The target was a diguanylate cyclase, possibly a single domain of the enzyme.

Target sequence: MPRDIDALTQLYTAAYIEEDLADEMSRARRFGRDLGLLLLEPIIPDTLRLDMNYPVLKRLAQTCRHCTRQVDDGVRLANQILLVLPETSAEGIETIAGKIANSFEECTFTHSNTGQTFVGRFHDARVVFPNEIEDAHQLVDMLKAQLNQSKNASKG

Starting minibinder sequence: HPLERLAERLIALFYREFDRLLPKLPPGDQRALRRLASLLEQFRRGEISEEEAVRRAIATVDGVTEENFDVMVQMYLILMAAVRTIAAIRAQQ

Structure prediction before any mutation:
Amino acid sequence: MPRDIDALTQLYTAAYIEEDLADEMSRARRFGRDLGLLLLEPIIPDTLRLDMNYPVLKRLAQTCRHCTRQVDDGVRLANQILLVLPETSAEGIETIAGKIANSFEECTFTHSNTGQTFVGRFHDARVVFPNEIEDAHQLVDMLKAQLNQSKNASKG
Amino acid sequence: HPLERLAERLIALFYREFDRLLPKLPPGDQRALRRLASLLEQFRRGEISEEEAVRRAIATVDGVTEENFDVMVQMYLILMAAVRTIAAIRAQQ
Repeated sequence: MPRDIDALTQLYTAAYIEEDLADEMSRARRFGRDLGLLLLEPIIPDTLRLDMNYPVLKRLAQTCRHCTRQVDDGVRLANQILLVLPETSAEGIETIAGKIANSFEECTFTHSNTGQTFVGRFHDARVVFPNEIEDAHQLVDMLKAQLNQSKNASKG
Repeated sequence: HPLERLAERLIALFYREFDRLLPKLPPGDQRALRRLASLLEQFRRGEISEEEAVRRAIATVDGVTEENFDVMVQMYLILMAAVRTIAAIRAQQ
């Protein structure tokens, strides 16, 4: 059965949340196994953010594919990537996030109009399911809220 | 003059895509698209700087639904191509 694939990133589209994430959550609860969720958003200089959104997000998606297992799923959510990591604890998420960060830092991006450069970095938010949230959309919304809090804290 | 013709073509492209997209958008996203057009016109009239137009345009796109994020980013890119071309013309004068 075909699933919606995002042409830019080759990851699943947001339709994954309603149809597939809920199934992954049900399996995790039923068998008592951790489901790791990792939300990533590239760090791009403010005035370059939309100009560089697609090339940076595409490269981050490629990095995620190289750093994750075949059983792991990637989902594109606008300018963010959600990684859905079966049987992955908080420590496992930390390891995967570190692997992605180390690989993505090897990328240098250049904005052609200004010549400005920056290194591949991202903000992230992490959660392990099961937890008190039972709805897939609410779980993703909590991750987005946590990521926004992380972004605001880094601005000081 | 080549930059002036480029600016005119980019503005025309923006409004051609504006007219095609507007009726397909939900009301909140329609307001966002109209705001992008307003920013272009304010910049063309010299009422705001390039930096201010960029800042406000990015904030406008941030408020759009996820469903229409990509089309609004594309409208942003056309807008900014026009804004940058006009800024380049002004810098030569």

All structures and changes in binding described here came from computational predictions, not from measurements.

The first variant, R84A, was expected to be a much weaker binder than the starting design, which served as the initial baseline. Arg84, in the binder's fourth helix, had formed a salt bridge with target Asp51. Alanine has neither the reach nor the charge for this pairing, and the variant could not be placed reliably on the target, suggesting that the bridge helped to anchor the complex.

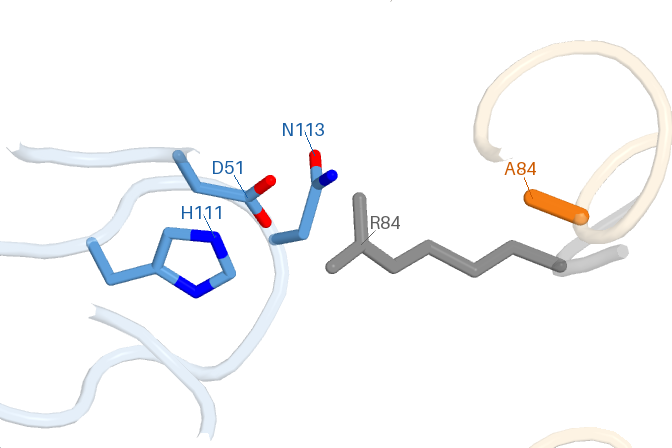
R84A beside target Asp51, His111 and Asn113, with the old side chain in gray, the new one in orange and target residues in blue. Throughout, dashed lines are the polar contacts of just the one model drawn; some don't hold up in repeat predictions, and the text doesn't count them.

F69E+D70Y+L77A also gave a much weaker predicted binder, with no dependable binding geometry. In the fourth helix, Phe69 had rested against target Ala78 and Asn79, and Leu77 against target Asp51. Binder Asp70 had formed a salt bridge with target Arg76 and both hydrogen-bonded to and lain against target Tyr54. The variant gave up nonpolar surface and a charge pair together, so no single substitution could be blamed.

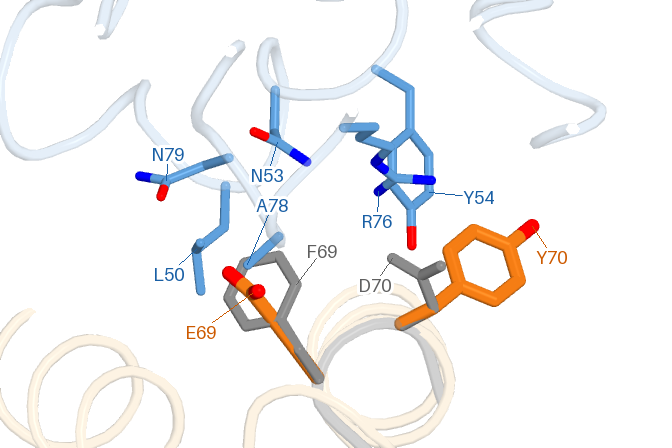
D70Y and F69E laid onto the baseline pose, near target Tyr54, Arg76, Ala78 and Asn79.

Much weaker binding was likewise expected of D70E+Y76K+R84Q, whose position on the target was uncertain. Glutamate preserved the charge of Asp70 on a longer side chain, lysine put a charge where binder Tyr76 had covered target Leu50, and glutamine removed the positive partner of target Asp51. Given the result for R84A, that last loss might have been sufficient.

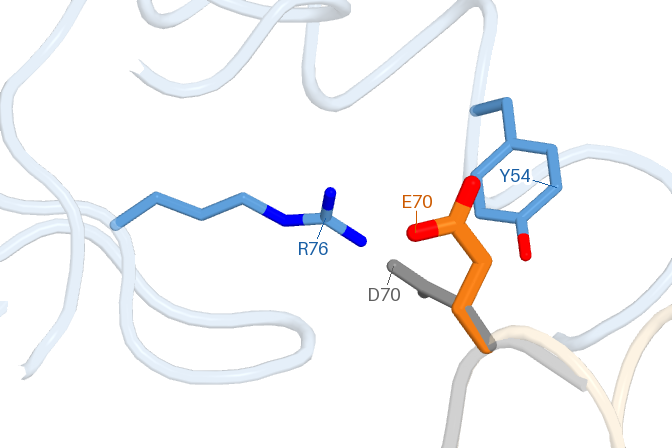
D70E laid onto the baseline pose, with target Tyr54 and Arg76.

With E66V+R84K, the design was expected to be a weaker binder. Glu66, in the loop before the binder's fourth helix, had formed a salt bridge with target Lys144, whereas valine leaned against target Leu77. Lys84 remained positive but only grazed target Asp51 and Asn113, perhaps because it lacks arginine's reach and broad guanidinium group. The new nonpolar contact apparently did not compensate for the lost bridges.

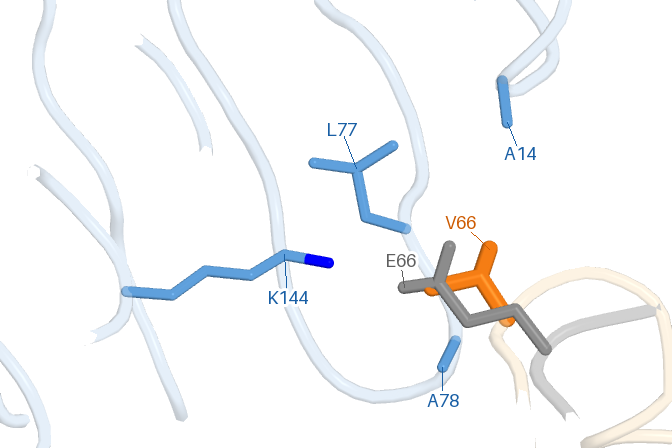
E66V among target Ala14, Leu77, Ala78 and Lys144.

The single substitution D70F was expected to make a far weaker binder. A phenyl ring can neither pair with the charge of target Arg76 nor replace aspartate's hydrogen bonding to target Tyr54, and no trustworthy complex emerged. Asp70 had lain close to the similarly charged target Asp6, but any relief of that repulsion seemed to be outweighed.

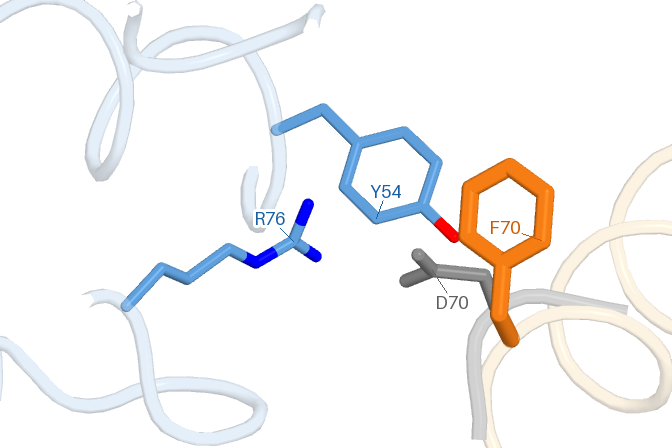
D70F next to target Tyr54 and Arg76.

D70L, too, was expected to bind far more weakly, and its docking was unresolved. Leucine is branched like aspartate and closer to it in size than phenylalanine is. The similar outcome therefore pointed to loss of the carboxylate, more than to aromatic bulk, as the likely cost.

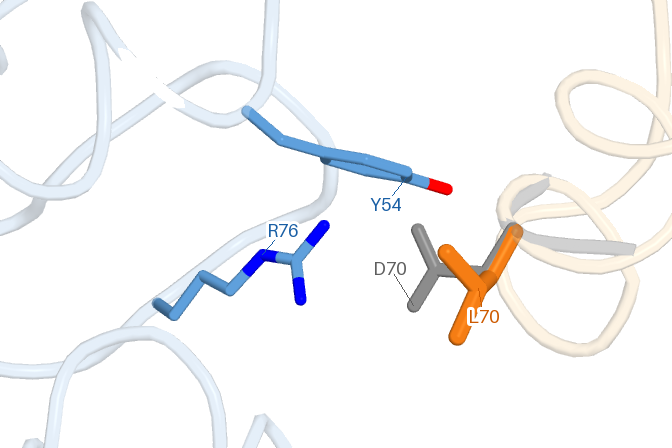
D70L laid onto the baseline pose, with target Tyr54 and Arg76.

For R44K, the expectation was a binder of about the same strength. Neither residue at this position in the binder's second helix touched the target consistently, and the positive charge was conserved. The baseline kept Arg44.

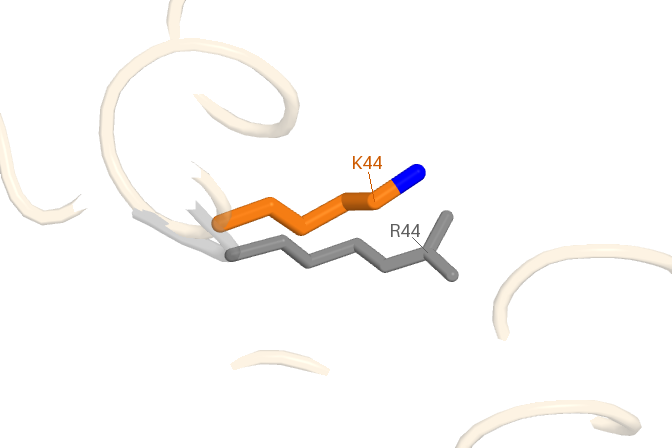
R44K, with no target residue near enough to be drawn.

F69L produced a much weaker predicted binder that could not be positioned with any certainty. Leucine retained the hydrophobicity of binder Phe69 but not its broad, flat ring, which had lain against target Ala78 and Asn79. This loop of the target thus appeared to need a particular size or shape as well as nonpolar character.

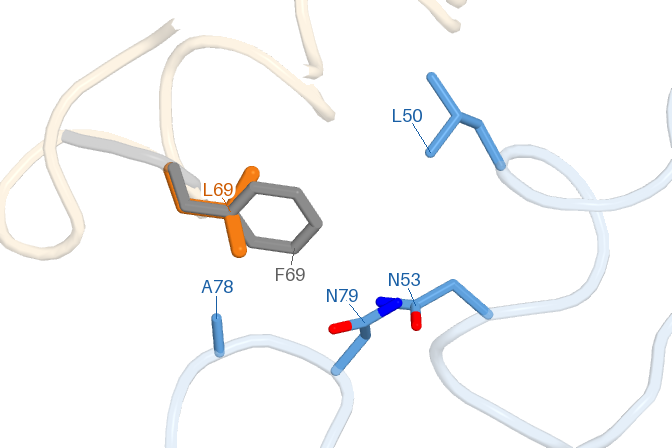
F69L laid onto the baseline pose, near target Leu50, Asn53, Ala78 and Asn79.

The combination V54Q+D70M+Y76E was expected to be a far weaker binder and had no well-defined placement. Val54, in the binder's third helix, had contacted target Thr47. Methionine removed the carboxylate facing target Arg76, while glutamate replaced the ring over target Leu50 with a negative charge. The earlier results at position 70 offered a sufficient explanation, leaving the effects of the other substitutions unknown.

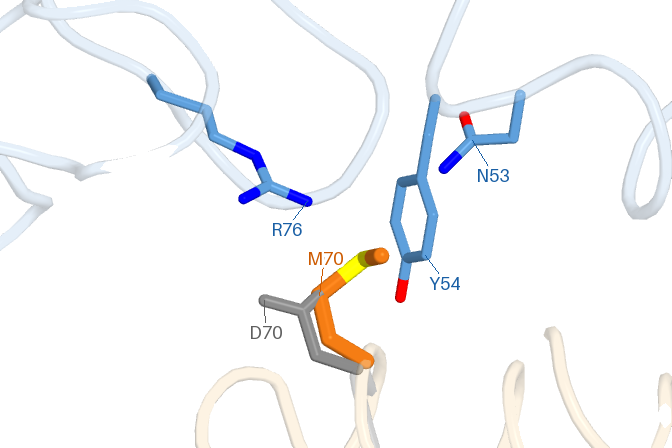
D70M laid onto the baseline pose, with target Asn53, Tyr54 and Arg76.

H1N+Q30K was expected to be a stronger binder and became the baseline. Neither the binder's N-terminal residue nor position 30, in its second helix, made lasting contact with the target before or after substitution. Elsewhere, binder Asp70 no longer sat close to target Asp6. Reduced repulsion may have helped, although the contacts did not reveal how either substitution would cause it.

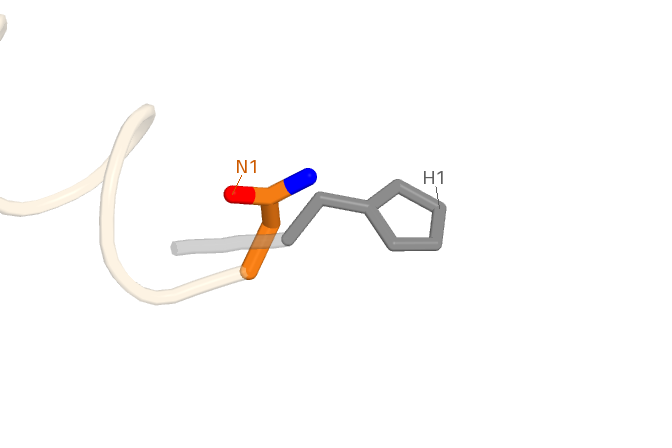
H1N, with no target residue within drawing distance.

On this new baseline, E66P+Q74R+R84Q gave a much weaker expected binder, and the modelled complex was unreliable. Binder Gln74 had only brushed target Tyr54, but Glu66 and Arg84 had formed salt bridges with target Lys144 and Asp51. Proline and glutamine could sustain neither, which probably obscured any effect of the arginine at position 74.

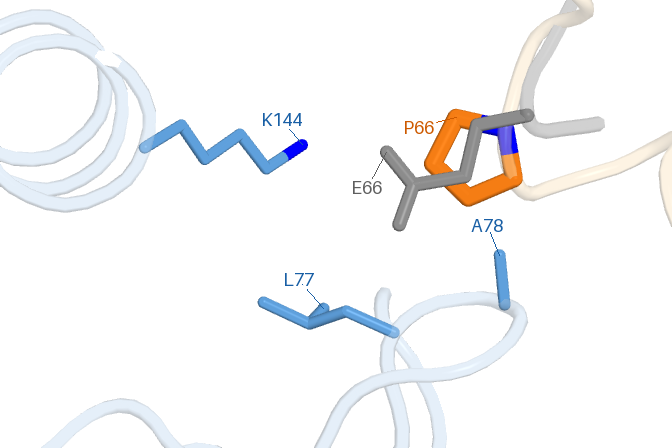
E66P near target Leu77, Ala78 and Lys144.

A stronger binder was expected from Q74P, which was carried forward. Proline, like the glutamine before it, only lightly touched target Tyr54. Binder Phe69 gained contact with target Asn53, while Asp70 lost its backbone hydrogen bond and packing with Tyr54 and again approached target Asp6. Proline usually disturbs a helix, so it may have adjusted how the fourth helix sat, but these mixed changes did not clearly explain the gain.

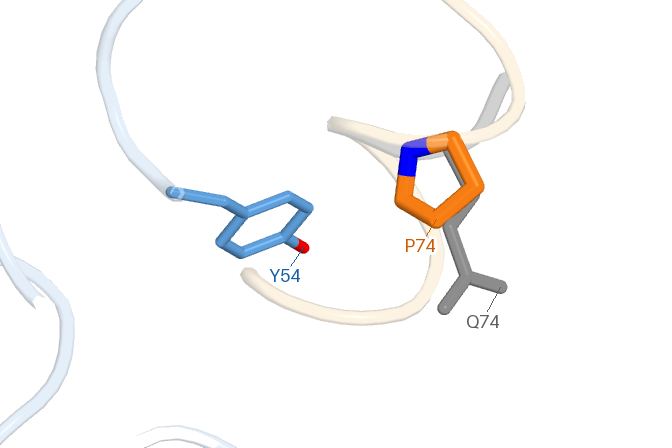
Q74P beside target Tyr54.

V54Q+R56Q was expected to be a stronger binder still, and both substitutions entered the baseline. In the third helix, Val54 by then made only marginal contact with target Thr47, whereas the longer, polar glutamine hydrogen-bonded to that residue's backbone. Position 56 stayed clear of the target, and binder Tyr76 gained a hydrogen bond to target Asp51. These bonds plausibly accounted for the improvement, although neither substitution was tested alone.

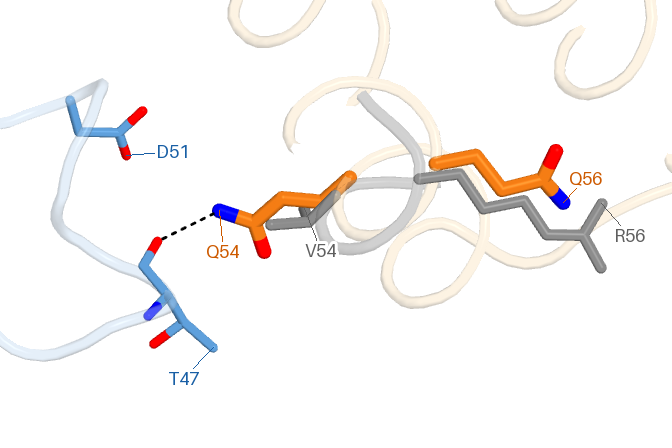
V54Q and R56Q, with target Thr47 and Asp51.

R35E was expected to yield a much weaker binder. Neither arginine nor glutamate at this position in the binder's second helix engaged the target steadily, so direct contacts did not explain the result. The charge reversal might have disturbed the binder's own fold or its longer-range electrostatics.

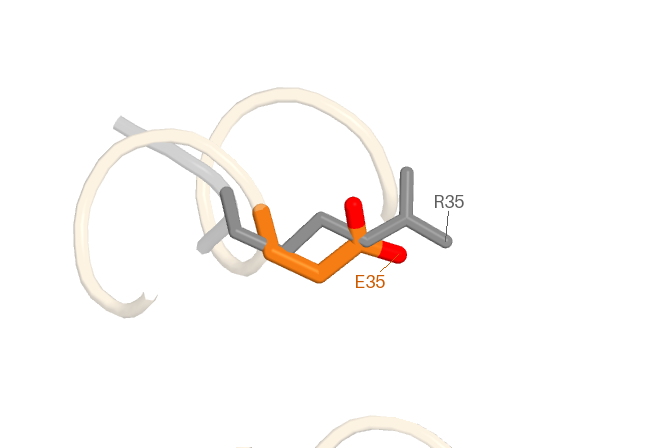
R35E, with no target residue close enough to appear.

For I58Y+E66Q+R84N, the prediction was a far weaker binder with no settled orientation. Ile58, in the third helix, had made a hydrophobic contact with target Leu50, which the larger tyrosine may have crowded. The neutral amides at binder positions 66 and 84 also removed the charges paired with target Lys144 and Asp51, so the tyrosine could not be judged separately.

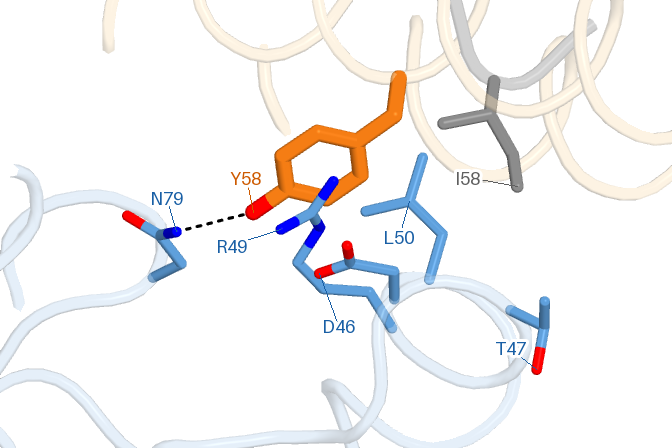
I58Y among target Asp46, Thr47, Arg49, Leu50 and Asn79.

Much weaker binding was also expected of E66A+F69L+L77A, for which no credible arrangement was found. In the baseline, Glu66 had touched target Ala78 and paired with Lys144, Phe69 had covered target Asn53, Ala78 and Asn79, and binder Leu77 had met target Asp51 and Tyr54. Each replacement was smaller and probably left less surface to bury, and F69L had already been costly alone.

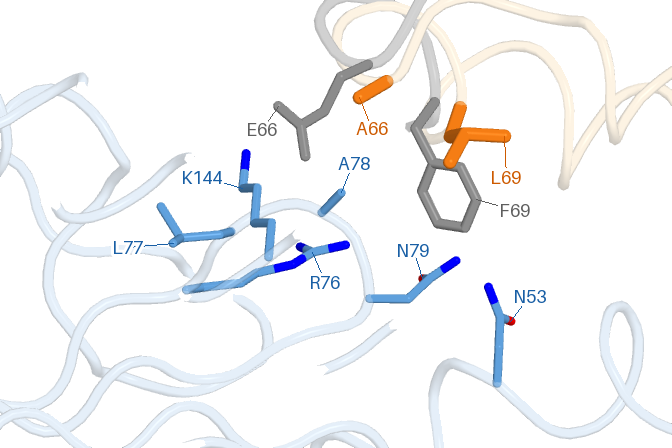
F69L and E66A near target Asn53, Arg76, Leu77, Ala78, Asn79 and Lys144.

L21H+R45K+G63K was expected to be a stronger binder and was adopted. These positions, in the binder's first, second and third helices respectively, had no persistent target contacts before or after. Lysine favors a helix more than glycine does and might have steadied the third helix, but the contacts supplied no explanation and the individual contributions were not separated.

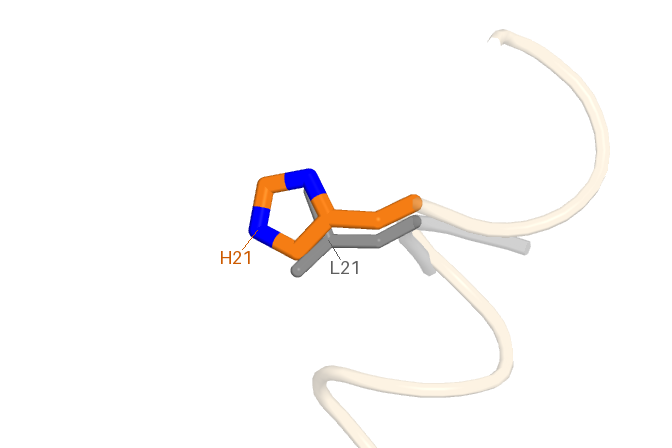
L21H, with no target residue in range of the view.

This last variant was the best overall, carrying H1N+L21H+Q30K+R45K+V54Q+R56Q+G63K+Q74P. It was expected to be a much stronger binder than the starting design, and its interface was predicted with confidence.

Final minibinder sequence: NPLERLAERLIALFYREFDRHLPKLPPGDKRALRRLASLLEQFRKGEISEEEAQRQAIATVDKVTEENFDVMVPMYLILMAAVRTIAAIRAQQ

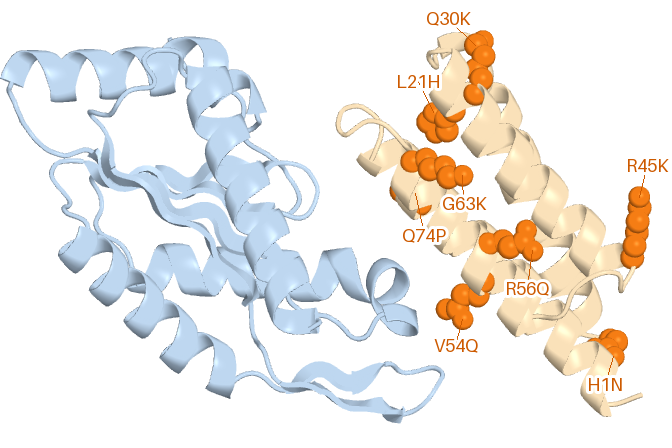
The final complex, with the target in pale blue, the binder in pale orange and side chains that differ from the start as orange spheres.

Taken together, the predictions favored a binder that met this target with nonpolar packing and well-placed charges from its third and fourth helices. Single substitutions gave the clearest support to an arginine at binder position 84 facing target Asp51, an aspartate at 70 engaging target Arg76 and Tyr54, and a phenylalanine at 69 covering target Asn53, Ala78 and Asn79. Binder Glu66 and Asp62 added salt bridges to target Lys144 and Arg49, although the former was never changed alone and the latter never changed at all.

Target Leu50 was covered by binder Ile58, Val61 and Tyr76, and target Tyr54 by binder Val73, Pro74 and Leu77. Of these, only the proline was tested in isolation, and it was preferred to glutamine. The favored design also offered hydrogen-bonding side chains, with binder Gln54 reaching the backbone of target Thr47 and binder Tyr76 reaching target Asp51.

The predictions argued against removing the charge at binder position 84, placing hydrophobic residues at 70, reducing Phe69 to leucine or reversing the charge at 35. They favored keeping the central charge pairs and packing intact while varying the interface edge and positions beyond it, where changes could help or harm even without touching the target.